# Reshaping a minibinder against a MORN repeat protein

The target, a MORN repeat-containing protein from Stramenopiles (possibly a single domain of it): MGKSKKEPEPEIEPEVEPEPEPEPEPEPVLQRGTGTFTFSDGSTYVGEWSELSPSPKIKSGQGTFKSGPESYTGTWENDMMNGQGTQTFATGATYTGSFENNLYSGEGIYTWPDKCTYEGGWKDSKMHGFGVYKDGEGVEFKGQFFNGKYNNGRAFVSLR

The starting minibinder, 93 residues long: QDDVQNFIVELRLRDIPSDDLLLTIDIRDEDGRRLEAAAAAVPKEAVEAGRPIEIDVRIRVEPGAHPPSARITLTLSDGETVSKEMRLPRVAQ

Modelled complex:
Amino acid sequence: MGKSKKEPEPEIEPEVEPEPEPEPEPEPVLQRGTGTFTFSDGSTYVGEWSELSPSPKIKSGQGTFKSGPESYTGTWENDMMNGQGTQTFATGATYTGSFENNLYSGEGIYTWPDKCTYEGGWKDSKMHGFGVYKDGEGVEFKGQFFNGKYNNGRAFVSLR
Amino acid sequence: QDDVQNFIVELRLRDIPSDDLLLTIDIRDEDGRRLEAAAAAVPKEAVEAGRPIEIDVRIRVEPGAHPPSARITLTLSDGETVSKEMRLPRVAQ
């Protein structure tokens, strides 16, 4: 008696008793709009939103968020500052430029309350790459920034 | 982490008489503590050459402090001075 090599039968799942076909659930609908929102801490949002039910509305598109003296006006994505915008701090400092997931990223201009500025690259909210720092009195510090530090640069100063 | 900042100040003189000059630089933190101080003679021949004067700066700036300030002073042979103040780049937190 020779043994026959046969492929094993495909595994067959037990047959399940048919259940009534459920009524189709409503497909989630992406909704968009604009609005004014006041949150429990007193902060506000005025702008565009999106909603993919059953998830709540999120900031999406152009809008302004305010919390006391601080604000952000610009592009939002997934409740985060993302794209171009302007952030203002209670001190009077401002940032105008690119945001990525709530962080300064790409190119932007930061202005300190004493009128000093930095214009250049940003990574993870730190000055990064080529940039120009100005002290408000006309002195420019050009060069490389890394992890928020200025190095290997040149300051241009005129006397008189 | 490295708190040191290294850069060159390229100083250009404008409307300064051709003279033997004393150049000083004095860099202080927000509390008035001196971070750098130097003095050098600038001979009349170097002034007449018209090239920018270069000052190497190497300072330690603590993160989160207000910016340090620098005062550059030229003193002419008759004792007249010309000064410039500037606020140096901050070290970010």
């Amino acid at each position: 008696m020779g043994k026959s090599k046969k492929e094993p039968e495909p595994e067959i799942e037990p047959e399940v008793e048919p259940e009534p076909e459920p009524e189709p659930e409503p497909e989630p609908v992406l909704q968009r709009g604009t609005g004014t929102f006041t949150f429990s801490d007193g902060s506000t949002y005025v702008g565009e939103w999106s909603e993919l039910s059953p998830s709540p509305k999120i900031k999406s598109g152009q809008g302004t968020f305010k919390s006391g003296p601080e604000s952000y006006t610009g592009t939002w994505e997934n409740d985060m500052m993302n794209g171009q915008g302007t952030q203002t701090f209670a001190t009077g400092a401002t940032y105008t430029g690119s945001f990525e997931n709530n962080l300064y990223s790409g190119e932007g201009i930061y202005t300190w309350p004493d009128k000093c500025t930095y214009e250049g690259g940003w990574k993870d909210s730190k000055m990064h790459g080529f940039g120009v720092y100005k002290d408000g009195e006309g002195v420019e510090f050009k060069g490389q920034f890394f992890n928020g530090k200025y190095n290997n640069g040149r300051a241009f100063v005129s006397l008189r | 982490q490295d708190d040191v900042q290294n850069f060159i100040v390229e100083l250009r003189l404008r409307d300064i008489p051709s003279d033997d000059l004393l150049l000083t630089i004095d860099i202080r933190d927000e509390d008035g503590r001196r971070l750098e101080a130097a003095a050098a003679a600038v001979p009349k021949e170097a002034v007449e050459a018209g090239r920018p004067i270069e000052i190497d700066v190497r300072i330690r700036v603590e993160p989160g402090a207000h910016p340090p300030s620098a005062r550059i002073t030229l003193t002419l042979s008759d004792g007249e001075t010309v000064s410039k103040e500037m606020r140096l780049p901050r070290v970010a937190q």

In the starting model, the binder's first strand paired with the target's backbone from about Asn151 to Leu159. Side chains from its first, fifth and sixth strands covered the target's Val157 and Leu159, while its C-terminal tail ran past the target's Phe141 and Tyr133 toward Trp112 and Asp114. Throughout, residues numbered above 100 belong to the target. All structures and binding effects described here were predicted by computer, and experiments might show otherwise.

## The tail and the flanking strands

The first variant changed binder arginine 90 to phenylalanine. From the tail, the arginine had rested against the target's Trp112, formed a salt bridge with Asp114 and hydrogen-bonded to Tyr133. The result was a predicted loss, and the starting design remained the current lead. The variant could not be placed reliably on the target, so its contacts were unknown. A phenyl ring can pack against tryptophan, but it probably could not make up for the missing charge and hydrogen bond.

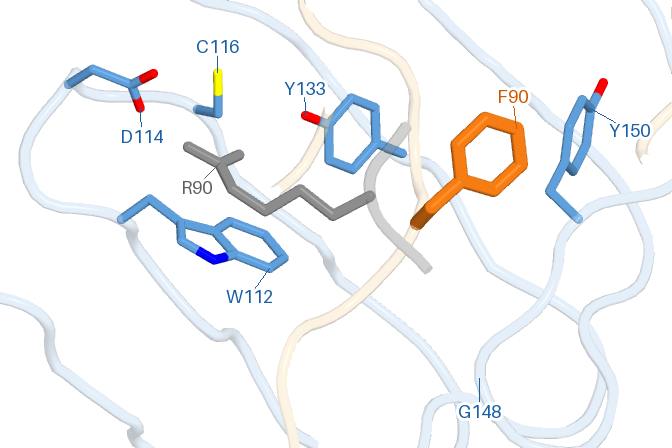
Binder arginine 90 to phenylalanine near target Trp112, Asp114 and Tyr133, with the old side chain in gray, the new one in orange and target residues in blue. Dashes in these pictures mark polar contacts in a single prediction; a bond that most other predictions lack is treated as absent in the text.

Next, binder glutamine 5 to glutamate was combined with arginine 87 to glutamate. Gln5 had hydrogen-bonded to the backbone of target Tyr150, while Arg87 had paired with Asp114, touched Cys116 and made a backbone hydrogen bond to Asp135. This variant was expected to be a much weaker binder and was dropped. No dependable model of the complex emerged. Glutamate cannot donate glutamine's side-chain hydrogen bond, and at position 87 it may have repelled Asp114, but the two effects could not be separated.

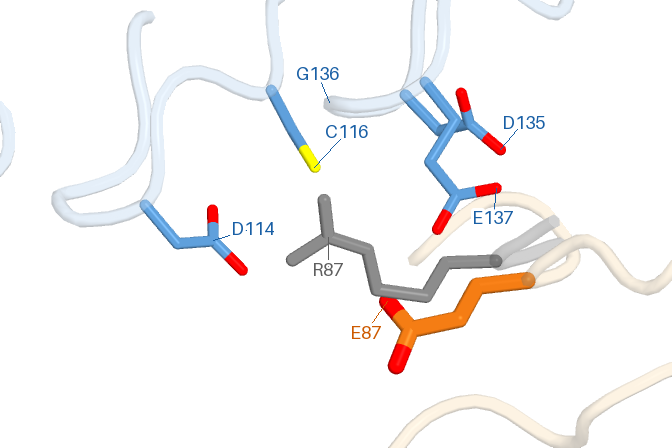
Binder arginine 87 to glutamate, with target Asp114, Cys116 and Asp135.

Binder glutamine 5 to isoleucine came together with arginine 14 to histidine. These sat at opposite ends of the first strand, where Gln5 bonded to the target's Tyr150 backbone and Arg14 paired its main chain with Leu159. A large predicted gain made this variant the current lead. Ile5 lay against Tyr150, and His14 kept the backbone pairing while adding contact with Arg160. Binder Asn6 also rearranged its backbone bonds, and Phe7 reached target Ala155. Covering the tyrosine with a nonpolar, strand-favoring residue was a plausible benefit, although this variant alone could not assign the credit.

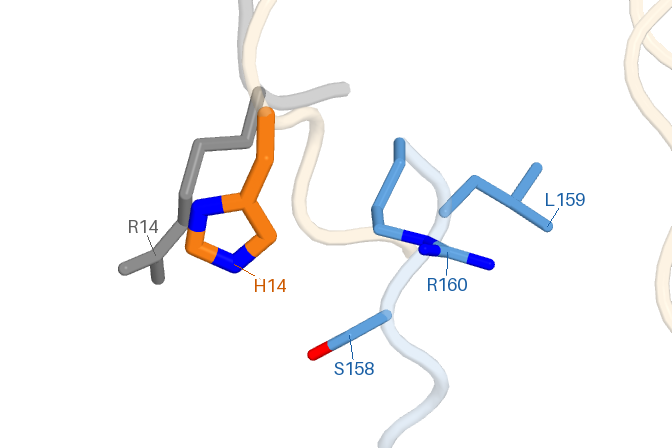
Binder arginine 14 to histidine, beside target Ser158, Leu159 and Arg160.

## The sixth strand and the adjoining tail

On that background, the next substitution was binder methionine 86 to isoleucine. The methionine had touched the target's Val139 and Phe141. The variant was superior by the score and became the current lead. Ile86 contacted Val139 and Val157, while binder Lys84 left Val157 and gained a hydrogen bond to the backbone of Ser158. Isoleucine is less flexible than methionine and branches at its beta carbon, which may have suited both the strand and the space between the valines.

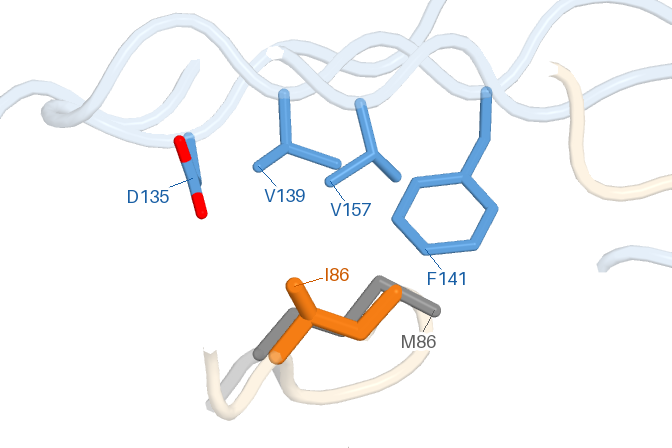
Binder methionine 86 to isoleucine, among target Val139, Phe141 and Val157.

One position along, a variant changed binder arginine 87 to lysine. In the current lead, this arginine no longer held its original salt bridge and only grazed target Phe141. Predicted binding was essentially unchanged, so arginine stayed. Lysine made the same glancing contact, as might be expected when one positive side chain replaces another at the margin of an interface.

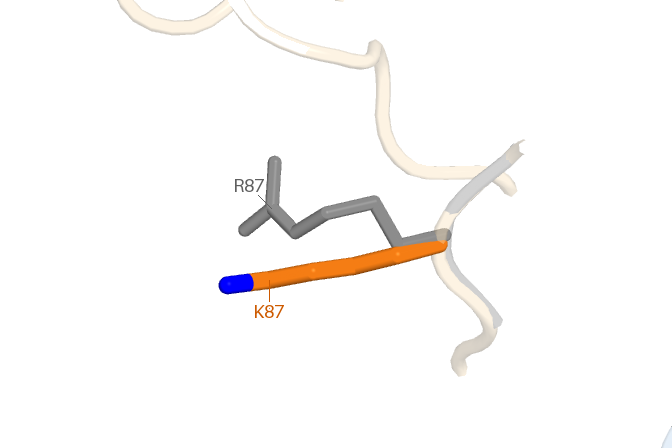
Binder arginine 87 to lysine, with no target residue near enough to be drawn.

In the tail, binder arginine 90 to glutamine was paired with valine 91 to phenylalanine. Arg90 had contacted target Trp112 and Cys116 and bonded to Asp114 and Tyr133, while Val91 had leaned on Lys149. The pair was inferior by the score and was set aside. Gln90 only brushed Trp112, Met127 and Tyr133, whereas Phe91 lay against Gly148 and Lys149. Binder Asp3 gained a salt bridge to Lys149, and Ala92 lost contact with Met127. Losing the arginine's interactions was the likeliest cause, in line with the first variant, though Phe91 may have contributed.

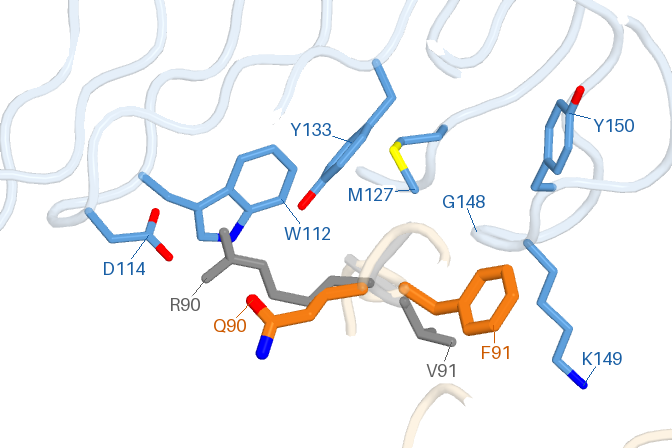
Binder arginine 90 to glutamine and valine 91 to phenylalanine, with target Trp112, Asp114, Tyr133 and Lys149.

## The paired strand and its surroundings

Binder histidine 14 to arginine restored the starting residue. In the current lead, His14 hydrogen-bonded to target Ser158, lay against Ser158 and Arg160, and paired with the Leu159 backbone. The reversal made no clear difference to the score, and histidine was retained. Arg14 had no consistent target contact, and binder Leu74 lost its hold on Leu159. Undoing one half of a double substitution is informative: here it suggested that Ile5 had supplied most of the earlier predicted gain.

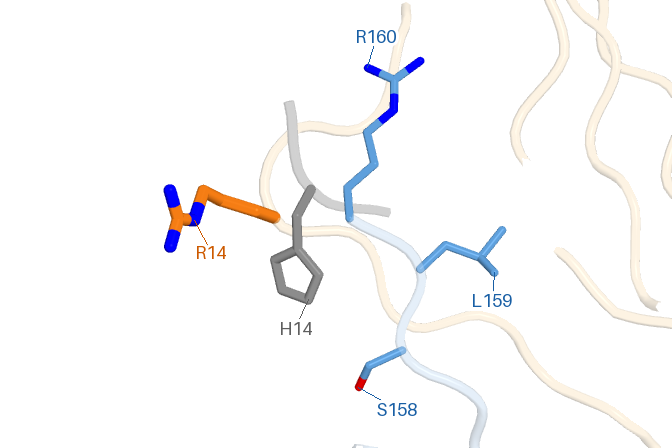
Binder histidine 14 to arginine, next to target Ser158, Leu159 and Arg160.

Binder leucine 11 to alanine shortened a side chain that had covered target Val157 and Leu159. The variant was expected to bind about as well as the current lead, which stayed in place. Ala11 still touched Leu159. Elsewhere some contacts disappeared, including binder Ile72 with target Val157, and others appeared, including binder Leu13 with target Arg160. These adjustments may have offset the smaller side chain.

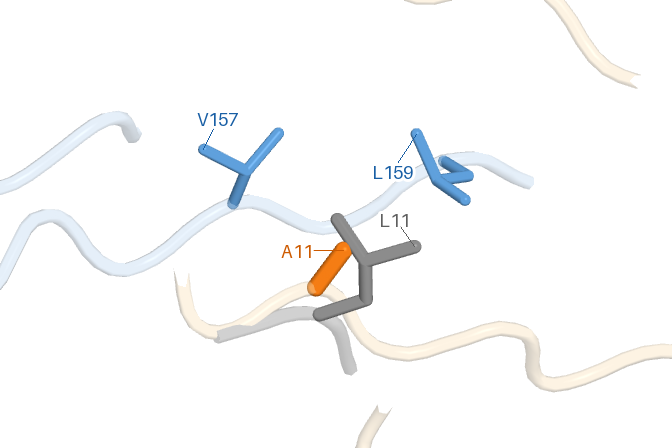
Binder leucine 11 to alanine, facing target Val157 and Leu159.

Another variant joined binder phenylalanine 7 to arginine with glutamine 93 to phenylalanine. Phe7 had nestled against target Tyr150, Gly153 and Ala155, while the terminal Gln93 had only skimmed Ser125 and Lys126. The predicted loss was large, and neither substitution was kept. The binding arrangement was too uncertain to read contacts from. Placing a charge on a largely nonpolar patch seemed the more likely cause, but an effect of Phe93 could not be excluded.

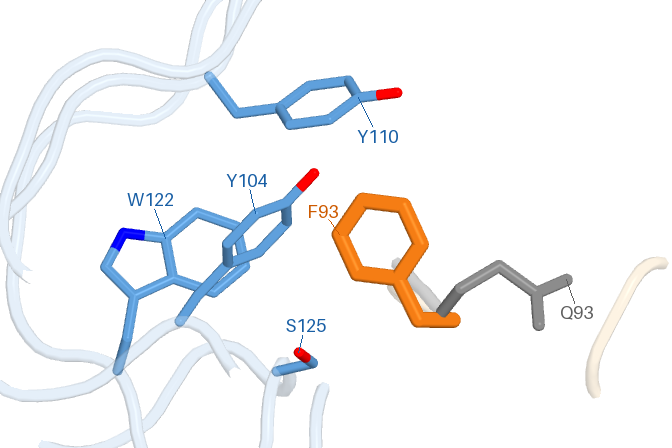
Binder glutamine 93 to phenylalanine, with target Tyr104, Tyr110, Trp122 and Ser125.

## Around the target's Leu159

In the fifth strand, binder leucine 74 to isoleucine altered a residue that had rested on target Leu159. The score hardly moved, and leucine was kept. Ile74 made only faint contact with Leu159. Binder Val9 gained contact with target Val157 as Ile72 lost it, one of several exchanges that may have balanced out.

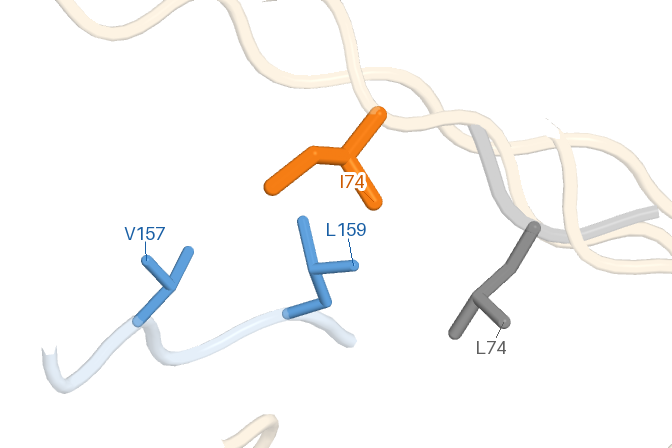
Binder leucine 74 to isoleucine near target Val157 and Leu159, with the old binder superimposed on the new pose.

Binder valine 82 to isoleucine enlarged a sixth-strand residue that had scarcely reached target Leu159 and Arg160. Neither a gain nor a loss was predicted, so the current lead stood. Ile82 did settle against Leu159, but that leucine already had several binder neighbors, and further cover apparently added little.

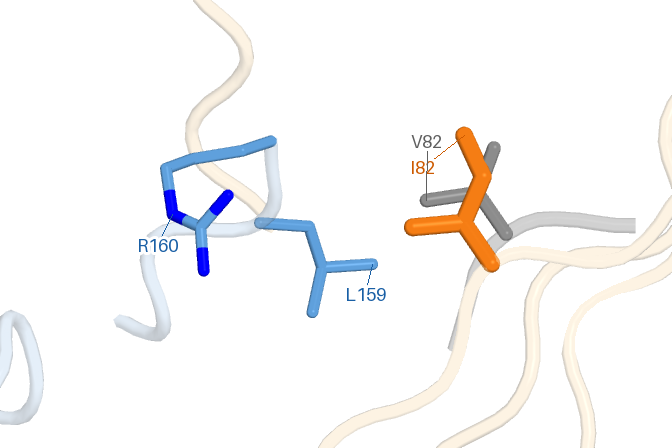
Binder valine 82 to isoleucine, beside target Leu159 and Arg160.

Binder leucine 11 to proline was then tried with arginine 90 to glutamate. Leu11 had contacted target Val157 and Leu159, and Arg90 had engaged Trp112, Asp114, Cys116 and Tyr133. By the score this variant was far inferior, and it was discarded. The binder shifted on the target: Pro11 just grazed Leu159, Glu90 lay against Lys149, and Phe7 left Tyr150 and Gly153. Proline lacks a backbone amide hydrogen and tends to distort strands, while glutamate would be repelled by Asp114. Either or both could have driven the shift.

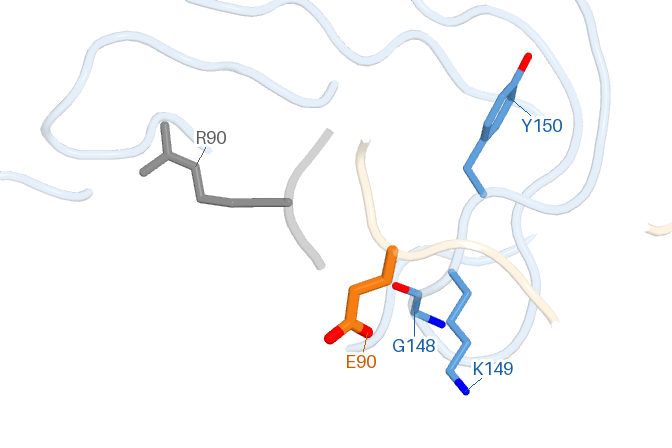
Binder arginine 90 to glutamate near target Gly148, Lys149 and Tyr150, with the old binder superimposed on the new pose.

## Along the target strand from Tyr150 to Arg160

Binder phenylalanine 7 to glutamine was accompanied by arginine 12 to tyrosine. Phe7 had covered target Tyr150, Gly153 and Ala155, and Arg12 had lain on Phe156 while pairing with the backbone of Val157 and Leu159. A much weaker binder was predicted, leaving the current lead unchanged. Gln7 touched Phe141 and Tyr150 and hydrogen-bonded to the latter, but no longer covered Gly153 or Ala155. Tyr12 kept the backbone bonds and lost Phe156. Both variants with a polar residue at position 7 thus fared badly, which pointed to the phenyl ring, although neither isolated it.

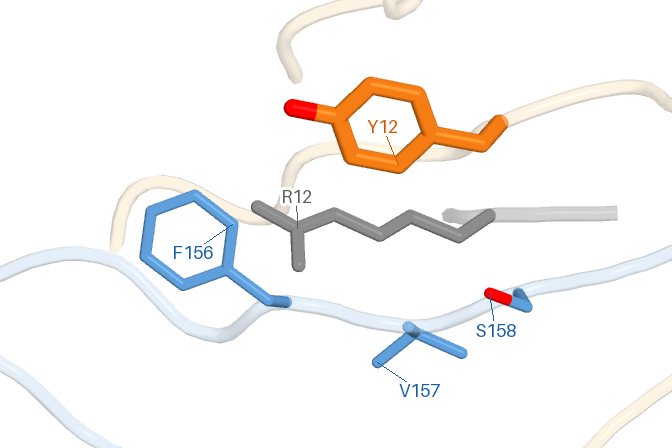
Binder arginine 12 to tyrosine, with target Phe156, Val157 and Ser158.

A further variant combined binder glutamate 10 to tryptophan with glutamine 93 to tryptophan. Glu10 had formed a salt bridge with target Arg154, touched Phe156 and paired with the backbone of Ala155 and Val157. Gln93 had lain at the fringe of Ser125 and Lys126. The combination brought a large predicted loss and was not carried forward. Trp10 preserved the backbone bonds and contacted Arg154 and Phe156, but the salt bridge was gone, as was binder Arg12's contact with Phe156. Trp93 found no stable partner. Added bulk probably failed to replace the charge pair, though the terminal substitution may have shared the blame.

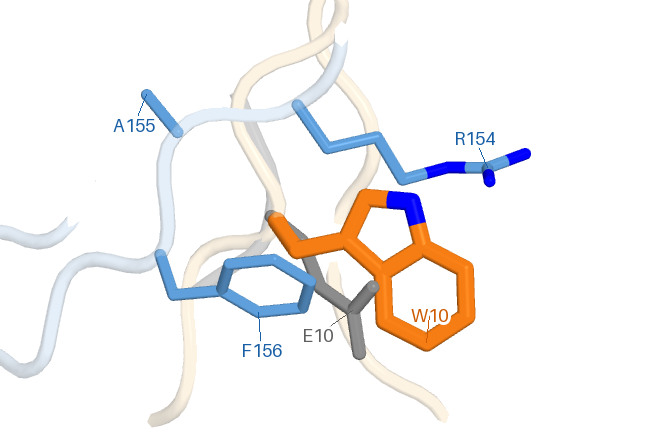
Binder glutamate 10 to tryptophan, against target Arg154, Ala155 and Phe156.

Binder valine 82 to alanine trimmed the side chain that sat at the edge of target Leu159 and Arg160. Predicted binding stayed about level, and valine remained. Despite its size, Ala82 contacted both residues, while binder Leu74 lost Leu159 and other contacts were traded along the first strand. With larger and smaller residues both neutral, position 82 appeared tolerant.

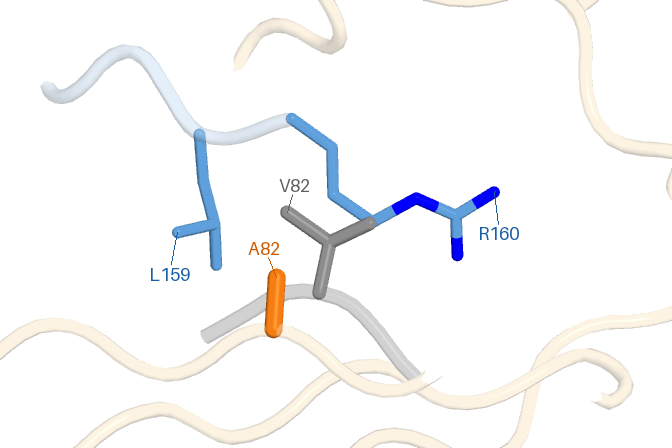
Binder valine 82 to alanine, near target Leu159 and Arg160.

## The interface as a whole

The best design carried glutamine 5 to isoleucine, arginine 14 to histidine and methionine 86 to isoleucine. It was expected to be a much stronger binder than the starting design, and its interface was modelled with confidence.

Its sequence: QDDVINFIVELRLHDIPSDDLLLTIDIRDEDGRRLEAAAAAVPKEAVEAGRPIEIDVRIRVEPGAHPPSARITLTLSDGETVSKEIRLPRVAQ

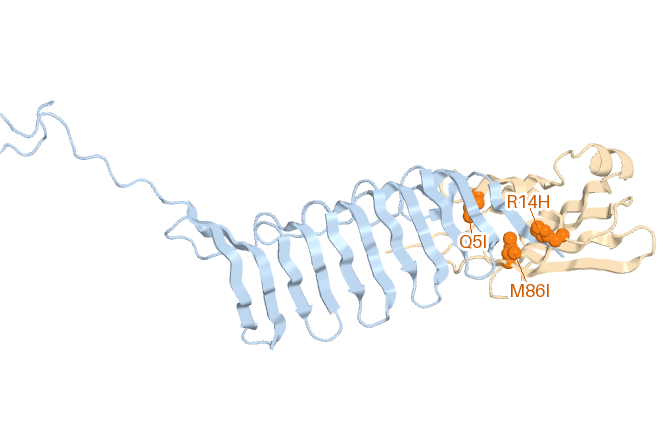
The final complex, with the target in pale blue, the binder in pale orange and the side chains that differ from the start as orange spheres.

The predictions favored a binder whose first strand paired with the target's backbone from Asn151 to Leu159, supported by well-fitted nonpolar side chains. These included binder Ile5 on target Tyr150, the aromatic Phe7 over Tyr150, Gly153 and Ala155, and the branched Ile86 against Val139 and Val157. They also favored complementary charges, with binder Arg90 meeting target Asp114 beside Trp112 and Tyr133, and probably Glu10 meeting Arg154. The evidence was most direct for positions 86 and 90, where single substitutions changed the outcome.

Binder positions 11, 14, 74 and 82, around the target's Leu159, accepted the single substitutions tried without a predicted gain, as did position 87 with lysine. The predictions argued against replacing Arg90. Less certainly, because these substitutions came in pairs, they disfavored polar residues at position 7, proline within the paired strand, tryptophan at 10, tyrosine at 12, glutamate at 5 or 87, and large aromatics at 91 or 93.